User: The target is a YCII-related domain-containing protein from Verrucomicrobiota.

Target sequence: MSTSPAPASTPFMLIFRNTGAENYRHLSASQQQELVGRWNAWFENLVNQGKATIGQPLEDATRIVAGPGGARIVDGPFPETKEAVGGFVTLQVSGLAEATAIAQRHPGLDYGMLIEVREMTPHCHLGVNTKSVPATA

Starting minibinder: HELVARLDVAIPNLEELVERAEPGIRAQAERLLAKVRALRNDPGFDPDRPEDQEIAEKLIAKFFEIMATTGFGLRRR

The predicted pose of the binder on its target:
Amino acid sequence: MSTSPAPASTPFMLIFRNTGAENYRHLSASQQQELVGRWNAWFENLVNQGKATIGQPLEDATRIVAGPGGARIVDGPFPETKEAVGGFVTLQVSGLAEATAIAQRHPGLDYGMLIEVREMTPHCHLGVNTKSVPATA
Amino acid sequence: HELVARLDVAIPNLEELVERAEPGIRAQAERLLAKVRALRNDPGFDPDRPEDQEIAEKLIAKFFEIMATTGFGLRRR
């Protein structure tokens, strides 16, 4: 797996849901500016630690394709719904506990945002070796 | 009007993203900035009209979605 000693780190995806307009409707302009500052501080802290790697906002239009042969096609959730994914960030951290703690500090959680924390597979572990997999958080 | 002020707060933040973000995120910030400016410059925009309020609130929410994934400092450190 690894050919050199490197800090144990595992890729995680933070998936941001419920990112629609309802979350922010009640803010004054000054509250909105303050929230932007807290948001920037959260992300800058991760970048400064080398833990945030990729972030990508998503466009609103979406489709769901389902069923045998892909026969069912429906529009995906409106951006204002709790199911809608607004974007994601990837992290390189020591494990699920650290990824979860990072997500817990996101200021958007105070305004209704939901963060799904998912481990990403860094390598093909179907090669029947699990010796290099870090312990859970 | 508070909604107008909230839209206007987003403009300098979007301008910062256009200046500093990576190309893909910059393109999204540019598109959103253009939409915010188009709404603000639309002589038919009425911040008391529910349909216009919804358009404005969606633009503000999209701004935060971009912010959630980019941060102003990302490309520097």
């Amino acid at each position: 797996m690894s050919t050199s000693p490197a800090p144990a780190s595992t890729p995680f995806m933070l998936i941001f849901r419920n990112t629609g307009a309802e979350n922010y409707r009640h803010l004054s302009a000054s509250q909105q500016q303050e929230l932007v500052g807290r948001w920037n501080a959260w992300f800058e802290n991760l970048v400064n630690q080398g833990k945030a790697t990729i972030g990508q906002p998503l466009e609103d239009a979406t489709r769901i394709v389902a069923g045998p042969g892909g026969a069912r096609i429906v529009d995906g959730p409106f951006p204002e719904t709790k199911e809608a994914v607004g974007g994601f960030v990837t992290l390189q951290v020591s494990g699920l506990a650290e990824a979860t703690a990072i997500a817990q500090r996101h200021p958007g959680l105070d305004y209704g945002m939901l963060i799904e924390v998912r481990e990403m597979t860094p390598h093909c572990h179907l090669g029947v070796n699990t010796k290099s997999v870090p312990a859970t958080a | 009007h508070e909604l107008v002020a909230r839209l206007d707060v987003a403009i300098p933040n979007l301008e910062e993203l256009v200046e500093r973000a990576e190309p893909g995120i910059r393109a999204q910030a540019e598109r959103l900035l253009a939409k915010v400016r188009a709404l603000r410059n639309d002589p038919g925009f009425d911040p008391d009209r529910p349909e216009d309020q919804e358009i404005a609130e969606k633009l503000i929410a999209k701004f935060f979605e971009i912010m959630a994934t980019t941060g102003f400092g990302l490309r520097r450190r």

Expert: The structures and binding effects described here may be plausible, but they are computed, not measured.

User: What comes of a first round with tyrosine in place of the binder's Arg6 and asparagine in place of Ile60?

Expert: The pair is predicted to impair binding severely. Arg6, in helix 1, hydrogen-bonds to the target's Gln32 and the backbone of Tyr24 and Leu27, while Ile60 only grazes the target. The variant has no reliable pose, so its contacts are unknown.

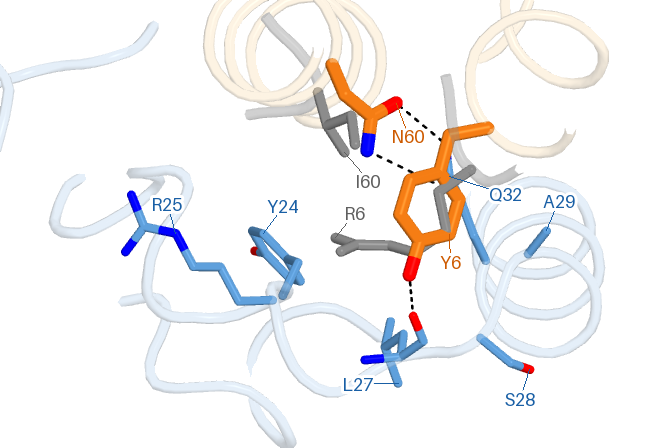
Tyrosine in place of Arg6 and asparagine in place of Ile60, by target Tyr24 and Gln32, with old side chains gray, new ones orange and target residues blue. Each close-up shows one of several predicted models, with close polar atoms joined by dashes; the text goes by what most predictions agree on, which may be fewer bonds.

User: How about arginine in place of Lys62, tryptophan in place of Phe63 and leucine in place of Arg77?

Expert: These are predicted to be neutral. In helix 3, Arg62 moves a salt bridge from target Asp60 to Glu59, and Trp63 rests on target Val36 as phenylalanine does. Leu77 makes little contact. The starting design remains the running best.

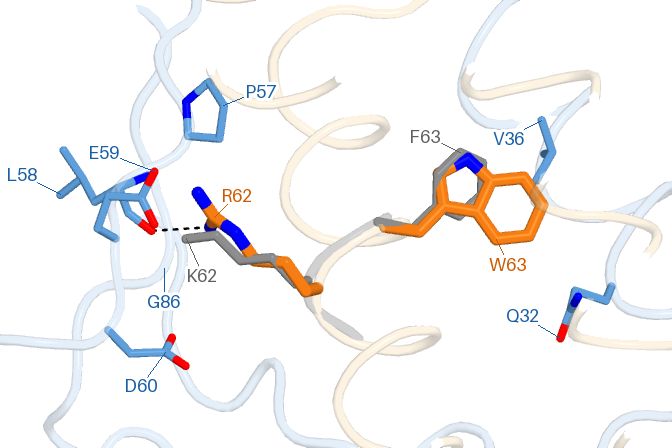
Arginine in place of Lys62 and tryptophan in place of Phe63, near target Val36, Glu59 and Asp60.

User: Lysine in place of Glu57, with arginine in place of Ala68?

Expert: This round is predicted to be deleterious. Lys57 loses contact with the target's Arg25, plausibly through charge repulsion. Arg68 reaches target Thr19 and Gly86 but leaves Phe16, and may bring charge too close to the nonpolar Trp39.

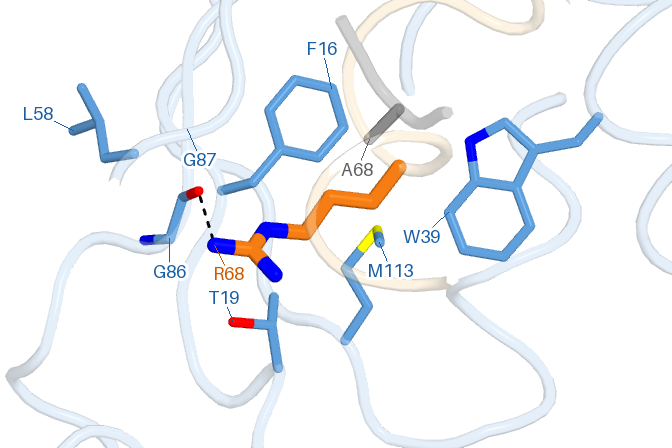
Arginine in place of Ala68, among target Phe16, Thr19, Trp39 and Gly86.

User: And alanine in place of Glu2, plus aspartate in place of Arg6?

Expert: They are predicted to impair binding sharply, and no dependable pose emerges. Glu2 hydrogen-bonds to the backbone of target Ala29, which an alanine side chain cannot do, and aspartate lacks arginine's reach and hydrogen-bond donors.

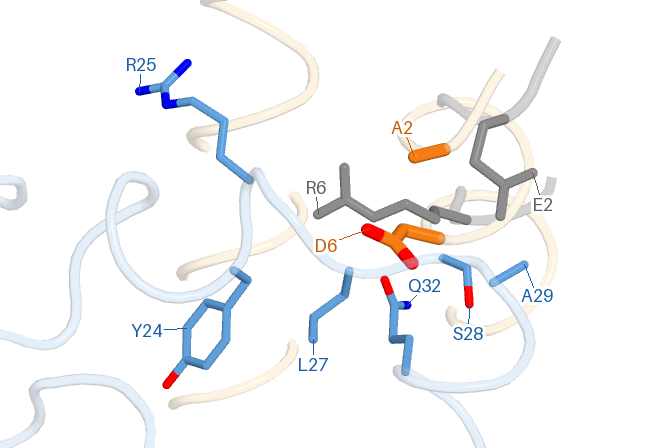
Aspartate in place of Arg6 and alanine in place of Glu2, overlaid on the earlier pose near target Tyr24, Ala29 and Gln32.

User: What about leucine in place of Phe64 and tyrosine in place of Arg75?

Expert: This pair is predicted to improve binding and becomes the running best. Leu64 keeps the target's Tyr24, Gln32 and Trp39 but gives up Leu35 and Val36, and binder Met67 now covers Val36. The smaller side chain may let helix 3 settle better, though Tyr75 could contribute despite having no steady contact.

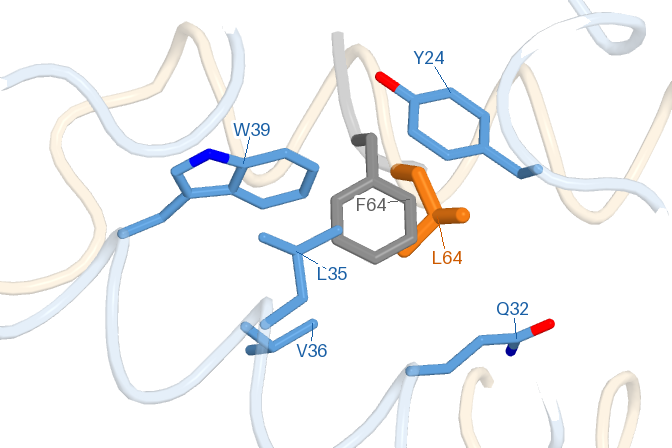
Leucine in place of Phe64, by target Tyr24, Gln32, Val36 and Trp39.

User: Next, glycine in place of Ala61 and glutamine in place of Ala68?

Expert: The combination is predicted to be beneficial, and both swaps carry forward. Gln68 retains alanine's contacts with target Trp39 and His106, reaches Met113, and hydrogen-bonds to Tyr24 and the Thr19 backbone. An uncharged polar side chain seems to suit this partly polar pocket, though Gly61, which eases away from target Ala21, may also matter.

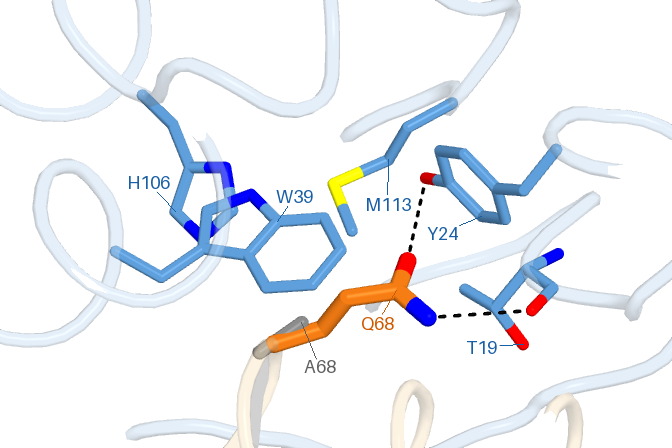
Glutamine in place of Ala68, among target Thr19, Tyr24, Trp39, His106 and Met113.

User: Valine in place of Leu64, with lysine in place of Arg77?

Expert: These are predicted to be strongly deleterious. Val64 no longer reaches the target's Gln32, and binder Leu74 loses target Val47 and Ala52. Position 77 has no steady contact either way, so valine may simply be too short.

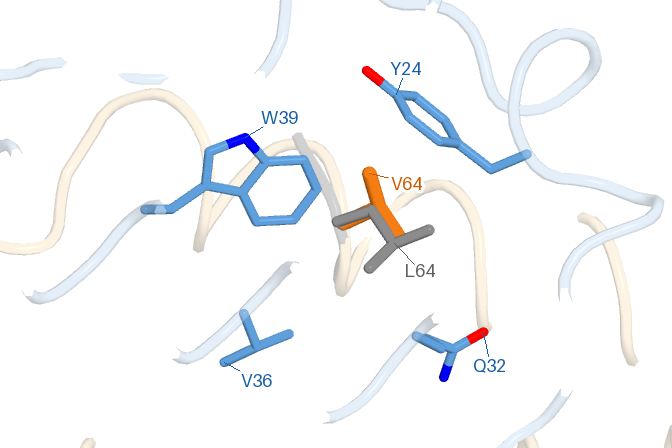
Valine in place of Leu64, by target Tyr24, Gln32 and Trp39.

User: What of tryptophan in place of Ala5, isoleucine in place of Glu65 and proline in place of Leu74?

Expert: Together they are predicted to improve binding, giving a new running best. Glu65 hydrogen-bonds to target Thr19 but sits near the like-charged Asp60. Ile65 removes that likely repulsion and lies against Thr19, Pro57 and Gly86. Trp5 only brushes the target and Pro74 gives up leucine's contacts, so isoleucine is the likeliest contributor, though it is not tested alone.

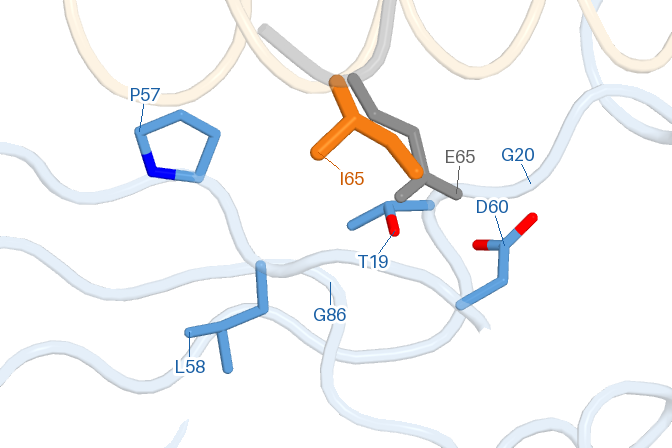
Isoleucine in place of Glu65, near target Thr19, Pro57, Asp60 and Gly86.

User: Threonine in place of Arg6, phenylalanine in place of Ala10 and phenylalanine in place of Tyr75?

Expert: The trio is predicted to impair binding greatly. Thr6 loses arginine's hydrogen bonds to target Tyr24 and Gln32. Phe10 meets Gln32, and Phe75 settles against the target around Phe43 and Val47, apparently without compensating.

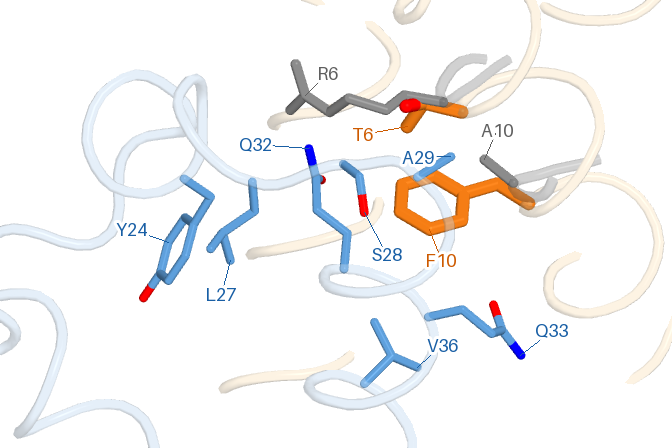
Threonine in place of Arg6 and phenylalanine in place of Ala10, near target Tyr24, Ala29 and Gln32.

User: How do proline in place of Ala27, glutamate in place of Ile65 and arginine in place of Tyr75 fare?

Expert: They are predicted to be deleterious. Glu65 returns negative charge beside the target's Asp60 and loses Pro57 and Gly86. Neither Pro27 nor Arg75 holds a target contact, but proline could also distort helix 2.

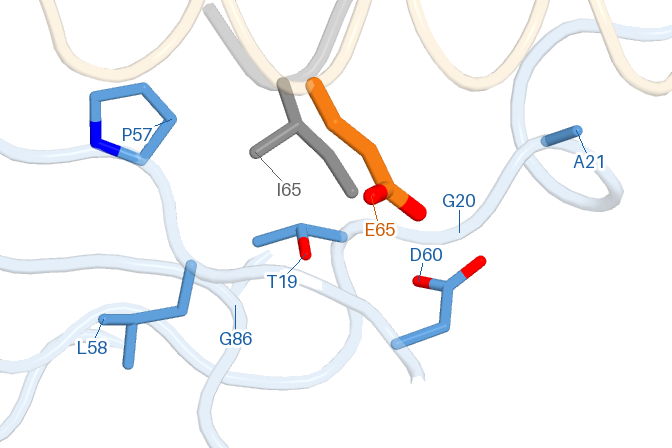
Glutamate in place of Ile65, near target Thr19, Pro57, Asp60 and Gly86.

User: Lysine in place of Asn13, and glutamate in place of Arg77?

Expert: This round is predicted to impair binding badly, leaving the pose uncertain. Asn13 hydrogen-bonds to target Gln33, while Arg77 has no steady partner. Losing that bond may matter, but hardly explains so large an effect.

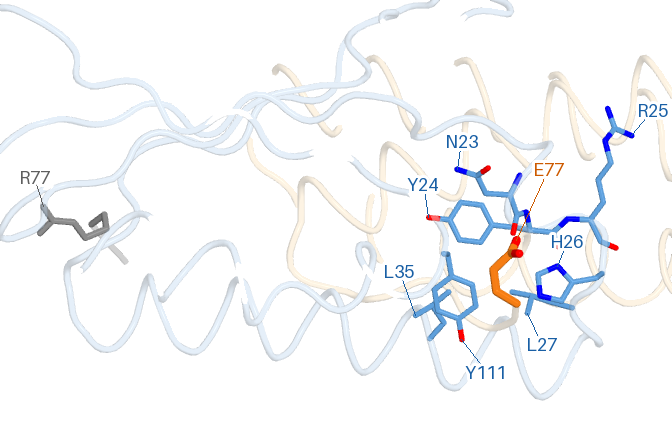
Glutamate in place of Arg77, overlaid on the earlier pose, with target Tyr24, Arg25 and His26.

User: Glycine in place of Glu2, with tryptophan in place of Phe72?

Expert: The pair is predicted to be highly deleterious. Gly2 loses the target's Ser28 and Ala29 and may loosen the start of helix 1. Trp72, in the tail, keeps phenylalanine's contacts with target Asn40, although the salt bridge from binder Arg20 to target Glu44 disappears.

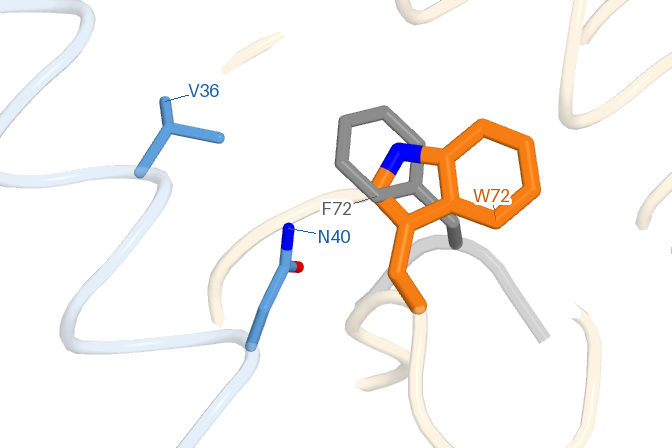
Tryptophan in place of Phe72, by target Val36 and Asn40.

User: What about threonine in place of Val9 and methionine in place of Asn13?

Expert: These are predicted to impair binding. Thr9 trades nonpolar contact with target Ala29 and Gln33 for a hydrogen bond to Gln32. Met13 touches target Val36 but drops the bond to Gln33, so both positions let go of that residue.

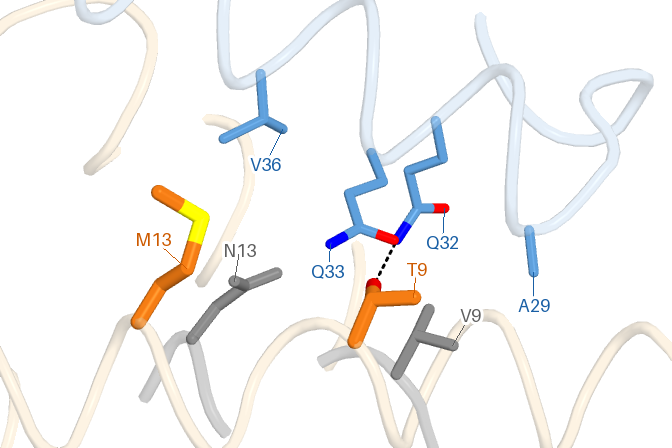
Threonine in place of Val9 and methionine in place of Asn13, near target Ala29, Gln32, Gln33 and Val36.

User: Leucine in place of Glu54, and leucine in place of Phe72?

Expert: The two are predicted to be deleterious. Leu54 forfeits a salt bridge to the target's Arg25, although binder Glu57 forms one instead. Leu72 still holds target Asn40, so the contacts only partly explain the result.

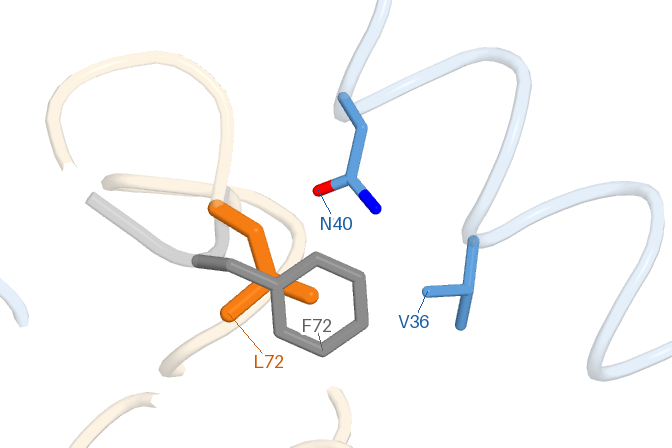
Leucine in place of Phe72, by target Val36 and Asn40.

User: And leucine in place of Arg20, with phenylalanine in place of Tyr75?

Expert: They are predicted to impair binding markedly. Leu20 cannot form arginine's salt bridge to target Glu44, Phe75 finds no steady contact this time, and binder Phe72 loses its backbone hydrogen bond to target Asn40. That edge of the interface appears to loosen.

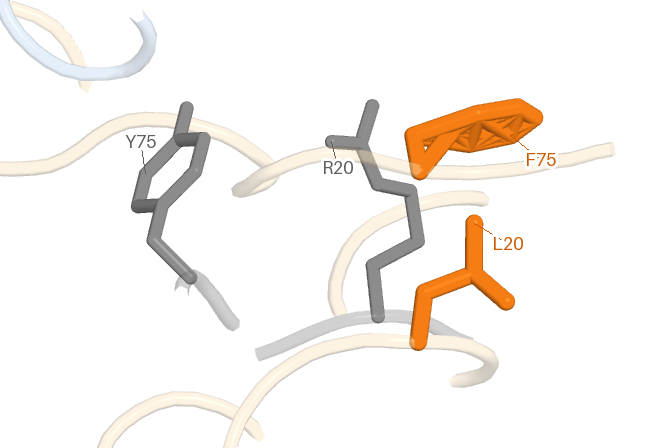
Phenylalanine in place of Tyr75 and leucine in place of Arg20, with the old binder overlaid on the new pose and no target residue close enough to draw.

User: Lysine in place of Gln28, and tyrosine in place of Arg77?

Expert: This pair is predicted to be neutral and is not kept. In helix 2, Lys28 turns a hydrogen bond with target Glu59 into a salt bridge, perhaps offset by binder Ile65 and Thr69 leaving target Pro57. Tyr77, like arginine, has no steady contact.

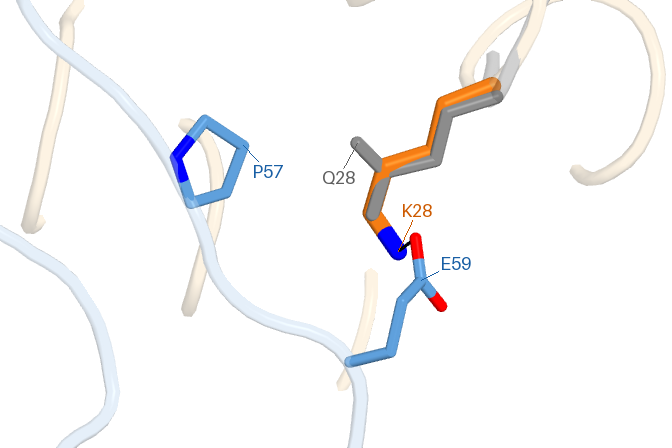
Lysine in place of Gln28, near target Pro57 and Glu59.

User: Glutamate in place of Arg6, with tryptophan in place of Phe72?

Expert: These are predicted to be severely deleterious, with no trustworthy pose. Glutamate cannot donate arginine's hydrogen bond to the backbone of target Tyr24. However, Trp72 also appears in an earlier poor round and may share the blame.

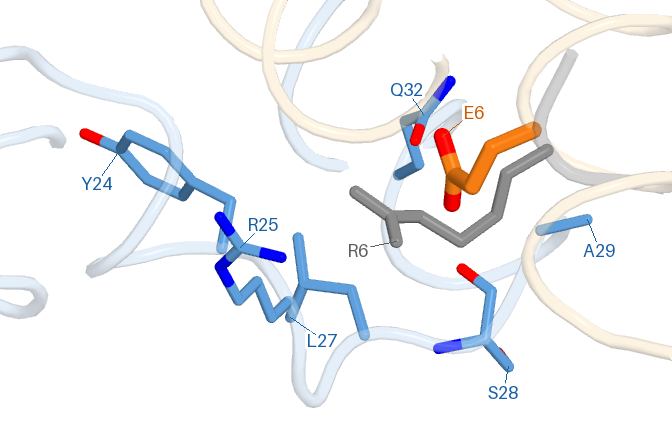
Glutamate in place of Arg6, overlaid on the earlier pose near target Tyr24, Ala29 and Gln32.

User: Which design is best overall?

Expert: The running best from round eight, which carries Trp5, Gly61, Leu64, Ile65, Gln68, Pro74 and Tyr75. It is predicted to bind far better than the start, and its interface is modelled with confidence.

Final sequence: HELVWRLDVAIPNLEELVERAEPGIRAQAERLLAKVRALRNDPGFDPDRPEDQEIAEKLIGKFLIIMQTTGFGPYRR

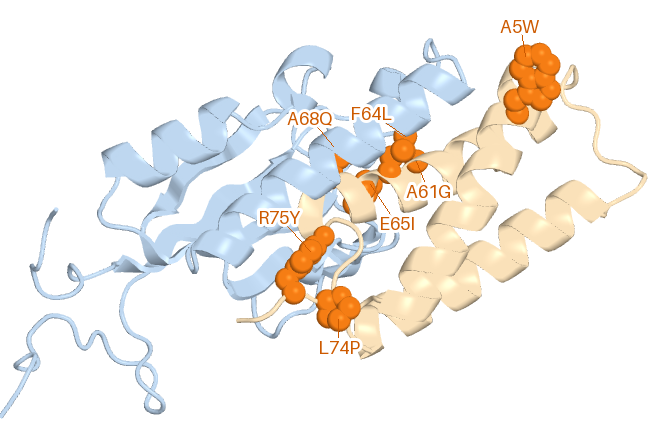
The final complex, with the target pale blue, the binder pale orange and side chains that differ from the start as orange spheres.

User: What does this target want from a binder?

Expert: The predictions favor a largely nonpolar face on helix 3: a mid-sized leucine at 64 against target Tyr24, Gln32 and Trp39, and isoleucine at 65 and threonine at 69 by target Pro57. Within that face, an uncharged glutamine at 68 supplies hydrogen bonds to target Tyr24 and Thr19.

On helix 1, they favor Arg6 for its long reach and hydrogen bonds, supported by Glu2, Val9 and Asn13 along target Ser28 to Gln33. At the rim, binder Arg20, Arg31 and Glu54 pair with target Glu44, Glu59 and Arg25, while Phe72 covers target Asn40.

They argue against replacing Arg6, shrinking position 64 to valine, putting negative charge near target Asp60, or removing the rim's salt bridges. Because every swap comes with others, these preferences for single positions remain inferences.